Mutating a minibinder against a bacterial guanylyl cyclase

A lone tryptophan stands among the aromatic and aliphatic side chains that line this site on the target, a guanylyl cyclase from Gammaproteobacteria. Facing it is a helical minibinder of 94 residues. All structures and binding outcomes here are computed, and none has been measured.

Target sequence: MYGLINKAMQSMICEKFGDEQWDRIQAASGVPEDSFLTMRSYDDAITYDLVGAAAEVLGAPVDDCLKMFGEYWVLETAAKSYGPLMNASGDTMVEFLGNMNALHDRITGTFLDYVPPEFEVEELGDQRHRIHYISKRQGLVPFVVGLLSGLSQRFNSELEIHHQEQLDVEHGTHAIFEVSIR

Starting binder: HLENLTPEERELEEEIGDAEEEAREVMIKVAKLLGINPGAVFFWFGMQMAFAGDEDADPNETLEESLRKQLKHQRRILEIFKELLEELEEEANQ

In silico complex, binder last:
Amino acid sequence: MYGLINKAMQSMICEKFGDEQWDRIQAASGVPEDSFLTMRSYDDAITYDLVGAAAEVLGAPVDDCLKMFGEYWVLETAAKSYGPLMNASGDTMVEFLGNMNALHDRITGTFLDYVPPEFEVEELGDQRHRIHYISKRQGLVPFVVGLLSGLSQRFNSELEIHHQEQLDVEHGTHAIFEVSIR
Amino acid sequence: HLENLTPEERELEEEIGDAEEEAREVMIKVAKLLGINPGAVFFWFGMQMAFAGDEDADPNETLEESLRKQLKHQRRILEIFKELLEELEEEANQ
């Protein structure tokens, strides 16, 4: 993953728990880096080791740490970079998710060497939706729950997850969320 | 703090910033032609960037080498969105 992820995680831990907790987490992770370059590529193991150490040091489930990080990504990391643009068009949360999927389809149709995470939104009627998350990576479904939670807060929407299913496939993950977005 | 950059490192950072700014301008045009929120384009791209790159991981690279990889990657981003913009402009003219 690019260092943008690891840098955002470090920022979250420092802001929420202080620099001393970051020092403990970094030491417990066995990760030698104490700072990250935004656009430098790092082994995925670095990101997973940081999350595992955060869970251990903070005494929280890994899934709760990943969810918290997904919320932080939307509410702090993205908001600092392009938050005003996210709200400028008057989109709903559902329209925003659908627009991301439409863009994904255009780019993958043009650039066949990209294999990005896929989000697909199905309308079920009555403010209900089925969201598909498809990725080559495993273990990030709680982060996606955090992203959805963060987006609901950003767009002032009410999110309820009625059903969550995860299909770990060879070389990836397919998660299914049945939600109400009001 | 990046106060002690070499002349080469400063030049690379400036080129990265120029490519990034141009890519943002192209992304806004793409969003307009698609009729979508520019923030959705930036958010989508931020997610792709975050999850794209473990194949180039090198723990021993210098800062200059890291900046050159970053510049190459930013120019690839710009190329992708320029090609998409060109495609969308052709569709709008038909």
């Amino acid at each position: 993953m690019y260092g943008l992820i690891n840098k955002a995680m470090q920022s979250m831990i420092c802001e929420k728990f202080g620099d001393e907790q970051w020092d403990r987490i970094q030491a417990a992770s066995g990760v030698p880096e104490d700072s990250f370059l935004t656009m430098r590529s790092y082994d995925d193991a670095i990101t997973y080791d940081l999350v595992g150490a955060a869970a251990e040091v903070l005494g929280a489930p890994v899934d709760d740490c990943l969810k918290m990080f997904g919320e932080y990504w939307v509410l702090e990391t993205a908001a600092k970079s392009y938050g005003p643009l996210m709200n400028a068009s008057g989109d709903t949360m559902v329209e925003f998710l659908g627009n991301m999927n439409a863009l994904h389809d255009r780019i993958t149709g043009t650039f066949l060497d990209y294999v990005p995470p896929e989000f697909e939104v199905e309308e079920l009627g009555d403010q209900r939706h089925r969201i598909h998350y498809i990725s080559k990576r495993q273990g990030l479904v709680p982060f996606v729950v955090g992203l959805l939670s963060g987006l609901s807060q950003r767009f002032n929407s009410e999110l309820e997850i009625h059903h969550q299913e995860q299909l770990d496939v060879e070389h990836g993950t397919h998660a299914i969320f049945e939600v109400s977005i009001r | 703090h990046l106060e002690n950059l070499t002349p080469e490192e400063r030049e690379l950072e400036e080129e990265i910033g120029d490519a990034e700014e141009e890519a943002r301008e192209v992304m806004i045009k793409v969003a307009k032609l698609l009729g979508i929120n520019p923030g959705a384009v930036f958010f989508w791209f931020g997610m792709q960037m975050a999850f794209a790159g473990d194949e180039d991981a090198d723990p021993n690279e210098t800062l200059e080498e890291s900046l050159r990889k970053q510049l190459k990657h930013q120019r690839r981003i710009l190329e992708i969105f320029k090609e998409l913009l060109e495609e969308l402009e052709e569709e709008a003219n038909q």

Each mutant is made from and compared with the parent, meaning the best design so far. Its mutations are carried forward only if it scores above that parent.

What does Pro59Gln do in the binder's loop between helices 2 and 3?

Prediction: The mutant scores level with the parent. Proline's backbone hydrogen bond to target Arg40 disappears, and glutamine only grazes target Asp43. Binder Ala57 and Ser66 gain contacts with the same target loop, which may compensate.

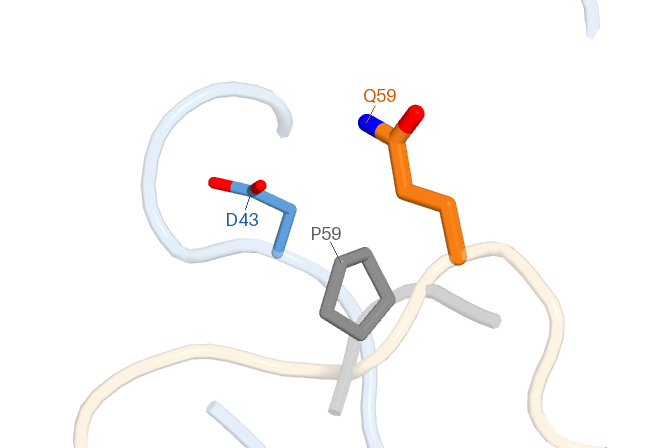
Pro59Gln near target Asp43, with the old binder laid onto the new pose, the old side chain gray, the new one orange and the target blue. Only one of the repeated predictions is pictured each time, with dashes for its possible hydrogen bonds; only those that persist from model to model count as bonds in the text.

How does Glu87Tyr, in helix 3, fare?

Prediction: Modelled binding is about the same. Tyrosine gives up glutamate's salt bridge to target Arg106 and hardly reaches that residue. New packing, of binder Leu34 against target Arg106 and binder Leu84 against target Phe111, may offset the loss.

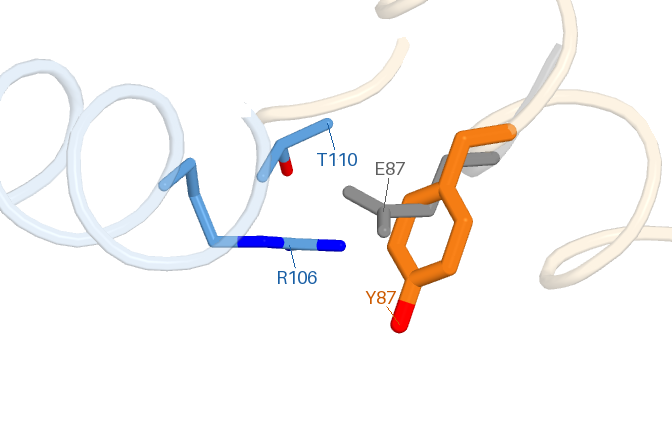
Glu87Tyr beside target Arg106 and Thr110.

What happens when two loop mutations, Asn37Leu and Gly53Trp, come together?

Prediction: The pair roughly ties with the parent. Asparagine hydrogen-bonds to target Ser89 and the Met86 backbone, whereas leucine rests against target Ala88 and Asp91. The tryptophan, for all its bulk, merely brushes target Tyr114.

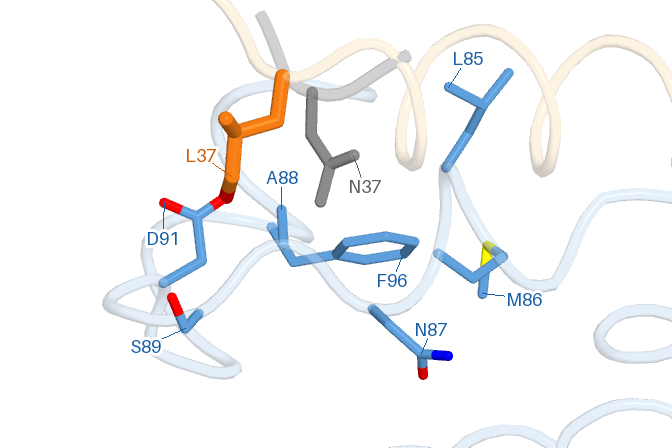
Asn37Leu among target Met86, Ala88, Ser89 and Asp91.

What is the effect of Gln70Phe in helix 3?

Prediction: This mutant is predicted to bind more tightly and becomes the parent. Glutamine lies against target Met39, while phenylalanine reaches both Met39 and Tyr2. An aromatic ring probably suits this methionine and tyrosine surface better than a polar amide does. Binder Gln48 also gains a hydrogen bond to target Tyr114, though some contacts elsewhere lapse.

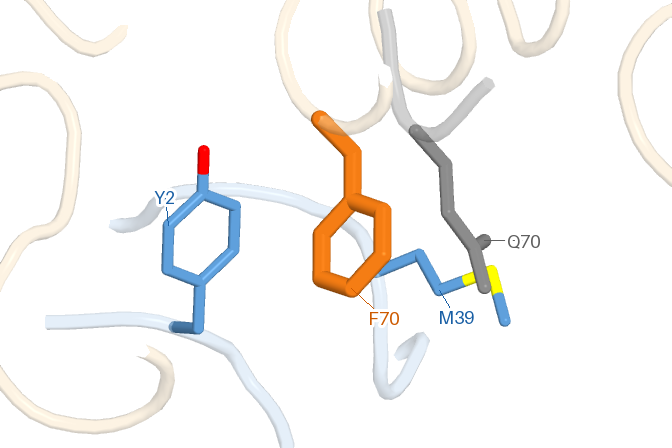
Gln70Phe with target Tyr2 and Met39.

How does Leu34Tyr, in helix 1, compare?

Prediction: It scores much like the parent. Leucine touches target Leu103, whereas tyrosine lies against target Ala102 and Arg106 and hydrogen-bonds to the Ala102 backbone. Binder Ile36 takes over the Leu103 contact, but binder Trp44 leaves target Pro116, so the exchange appears even.

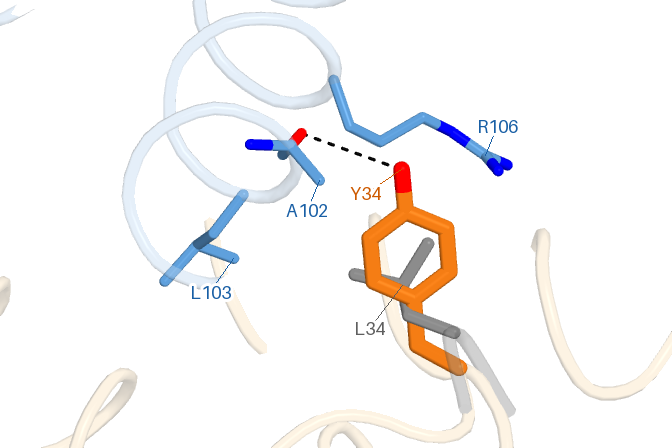
Leu34Tyr next to target Ala102, Leu103 and Arg106.

What follows from Phe51Glu in helix 2 combined with Ser66Trp in helix 3?

Prediction: The mutant is predicted to bind more weakly, and its pose shifts. Phenylalanine nestles among target Met1, Ile5 and Phe143, while glutamate turns to hydrogen-bond with target Tyr133 and Ser135. Position 66 trades target Arg40 for Met39 and Tyr42. Losing a ring from a nonpolar pocket is a plausible cause, although neither mutation is tested alone.

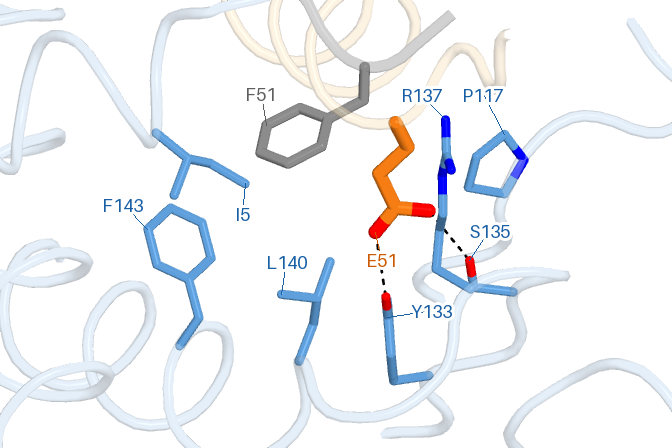
Phe51Glu amid target Ile5, Pro117, Tyr133, Ser135, Arg137 and Phe143.

What about Leu34Met in helix 1 with Ile36Leu in the following loop?

Prediction: Together they score above the parent, and both are kept. Methionine retains target Leu103 and adds Arg106, while Leu36 retains target Asn99 and adds Leu103. The neighbouring binder Asn37 gains hydrogen bonds to target Met86 and Asn99. The reshaped nonpolar side chains seem to fit this target helix better, but the credit cannot be divided between them.

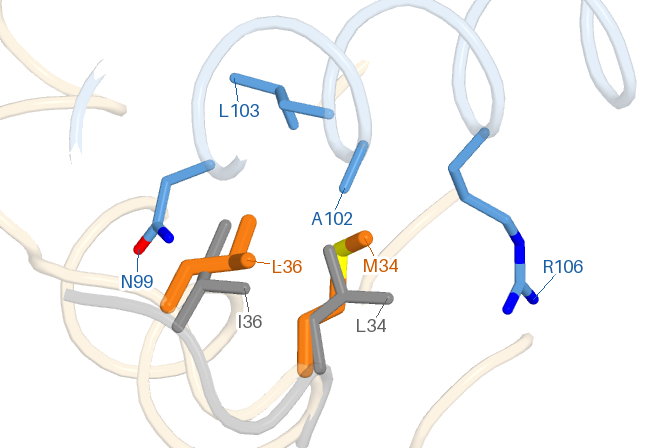
Leu34Met and Ile36Leu along target Asn99, Ala102, Leu103 and Arg106.

What does Ser66Ala do in helix 3?

Prediction: Expected binding holds steady. Alanine still touches target Arg40 but lacks the hydroxyl for serine's hydrogen bond. Binder Glu61 forms a salt bridge with that arginine, perhaps making up the difference.

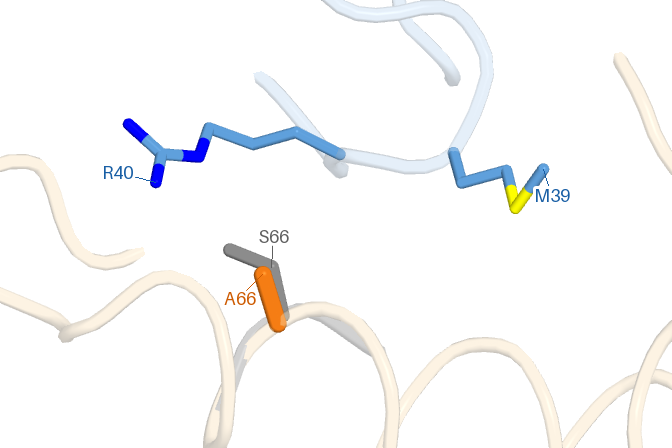
Ser66Ala beside target Met39 and Arg40.

How does Ile77Trp, further along helix 3, fare?

Prediction: Tighter binding is predicted, making this the new parent. Isoleucine scarcely reaches target Tyr114, whereas the larger indole ring settles against target Leu112, probably filling spare room. Binder Trp44 also trades target Tyr114 and Pro116 for Met100 and His104, and binder Ala52 gains a backbone hydrogen bond with target Met1.

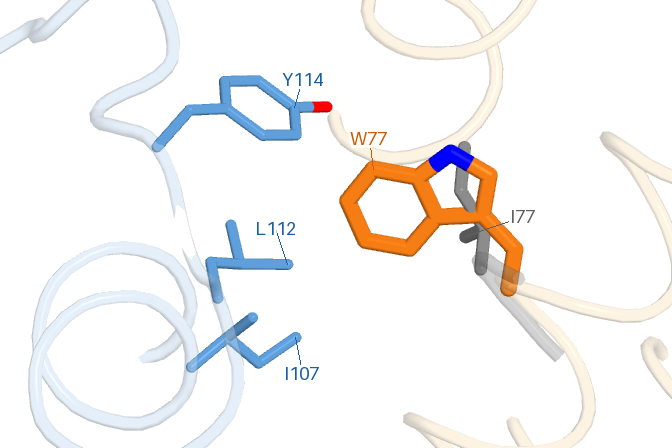
Ile77Trp with target Ile107, Leu112 and Tyr114.

What is the effect of Phe43His in helix 2?

Prediction: Mutant and parent score about equally. Histidine keeps phenylalanine's contacts with target Tyr82, Phe96 and Met100 but loses Trp73, Val74 and Ala78. Its new hydrogen bond to Tyr82 may repay the lost packing.

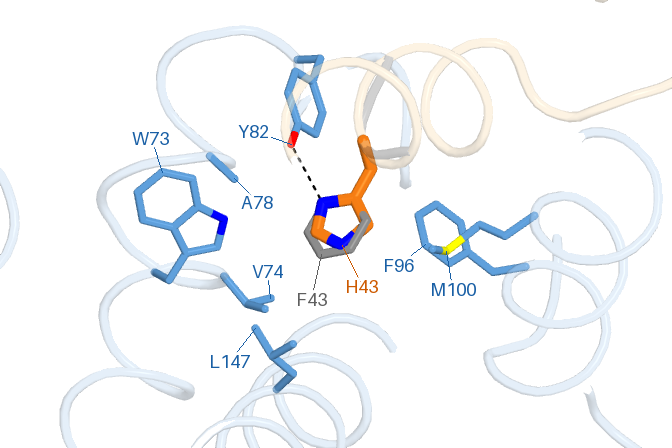
Phe43His among target Trp73, Val74, Ala78, Tyr82, Phe96 and Met100.

How does Val41Met, in the same helix, compare?

Prediction: It scores below the parent. Both side chains touch target Leu103, so the direct contacts do not explain the drop. Binder Asn37 loses its hydrogen bond to target Asn99, hinting that the longer side chain disturbs its surroundings.

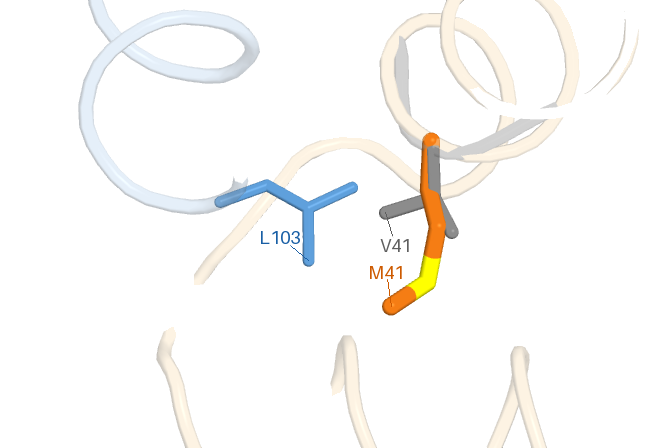
Val41Met next to target Leu103.

What happens with Glu87Gln in helix 3?

Prediction: Computed binding is essentially unchanged. The salt bridge to target Arg106 becomes a hydrogen bond, and contact with target Phe111 is lost. As with tyrosine here, the negative charge appears dispensable.

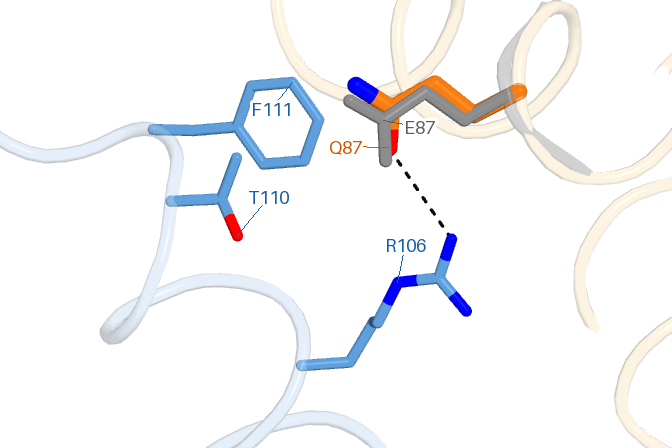
Glu87Gln near target Arg106, Thr110 and Phe111.

What does Ala57Leu do in the loop after helix 2?

Prediction: The mutant scores on a par with the parent. Leucine adds target Asp43 to alanine's contacts with Ser41 and Tyr42. However, binder Ala52 loses backbone hydrogen bonds to target Met1 and Arg137, possibly cancelling any benefit.

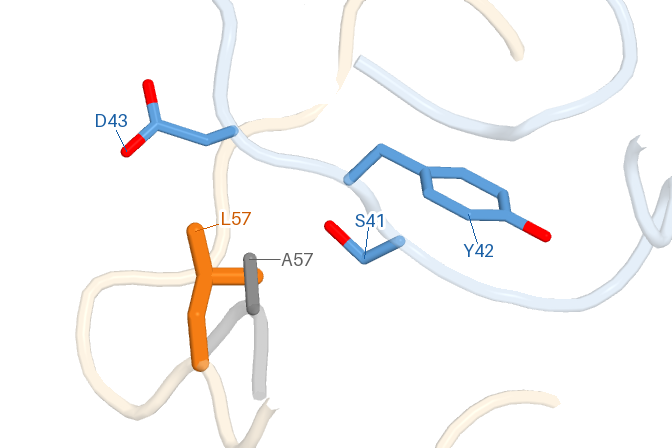
Ala57Leu alongside target Ser41, Tyr42 and Asp43.

What follows from Asp54Tyr in that loop together with Phe81Val in helix 3?

Prediction: The pair is predicted to bind more weakly. Aspartate sits near the like charges of target Asp43 and Asp44 but hydrogen-bonds to the Asp44 backbone. Tyrosine moves to target Tyr2, Arg40 and Ser41, while the small valine loses phenylalanine's hold on target Ile107. Either the rearranged loop contacts or the lost packing could be responsible.

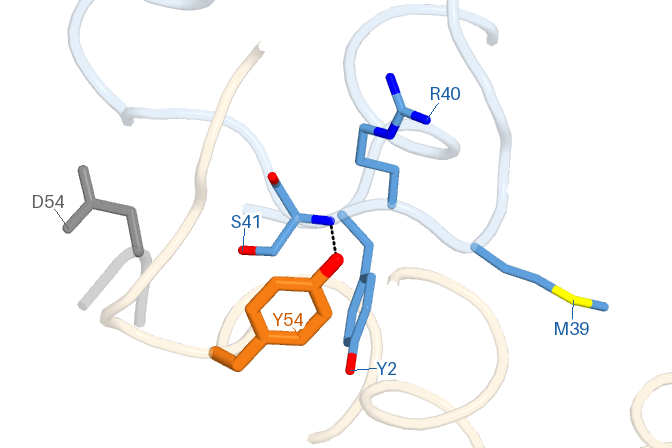
Asp54Tyr with target Tyr2, Met39, Arg40 and Ser41, the old binder laid onto the new pose.

How does the charge reversal Glu83Lys fare in helix 3?

Prediction: It scores about the same as the parent. Either residue leans on target Phe111, presumably through the hydrocarbon stem that both possess, so the charge seems to matter little.

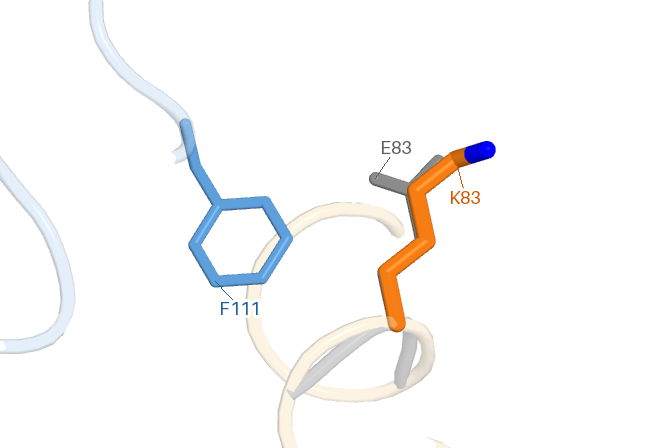
Glu83Lys beside target Phe111.

What about Ala40Ile in helix 2 with Glu87Ile in helix 3?

Prediction: This mutant scores below the parent. Ile40 adds target Met100 to alanine's contacts with Phe96 and Asn99, but binder Asn37 loses hydrogen bonds and binder Leu36 leaves target Leu103. Ile87 forfeits the salt bridge to target Arg106. Because other mutants tolerate losing that bridge, crowding at position 40 is the likelier cause, though it is not isolated.

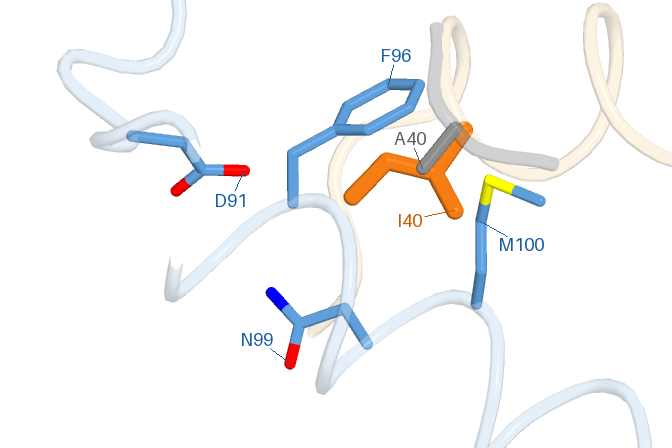
Ala40Ile amid target Asp91, Phe96, Asn99 and Met100.

The best design overall carries Leu34Met, Ile36Leu, Gln70Phe and Ile77Trp. It scores far above the start, and its interface is predicted with confidence.

Final binder: HLENLTPEERELEEEIGDAEEEAREVMIKVAKLMGLNPGAVFFWFGMQMAFAGDEDADPNETLEESLRKFLKHQRRWLEIFKELLEELEEEANQ

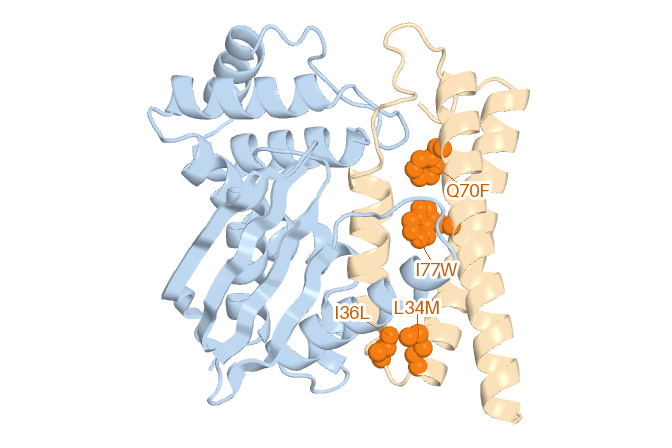
The whole final complex, with the target pale blue, the binder pale orange and the side chains that differ from the start as orange spheres.

What does this target want from a binder?

The predictions favor a broad nonpolar face rich in aromatic rings. On binder helix 2, Phe43 meets target Trp73, Tyr82 and Phe96, Trp44 lies along target Met100 to Ile107, and Phe51 sits by target Ile5 and Phe143. On helix 3, they favor large rings at positions 70 and 77, facing target Tyr2 and Met39 in one case and Leu112 in the other. Met34 and Leu36, as a pair, suit the surface around target Leu103.

Polar contacts look more negotiable, since binder positions 66, 83 and 87 each accept a different side chain, as position 43 accepts histidine. The predictions argue against methionine at position 41. Less certainly, because the evidence comes from paired mutations, they favor keeping position 40 small, 51 and 81 aromatic, and 54 and 66 free of bulky rings.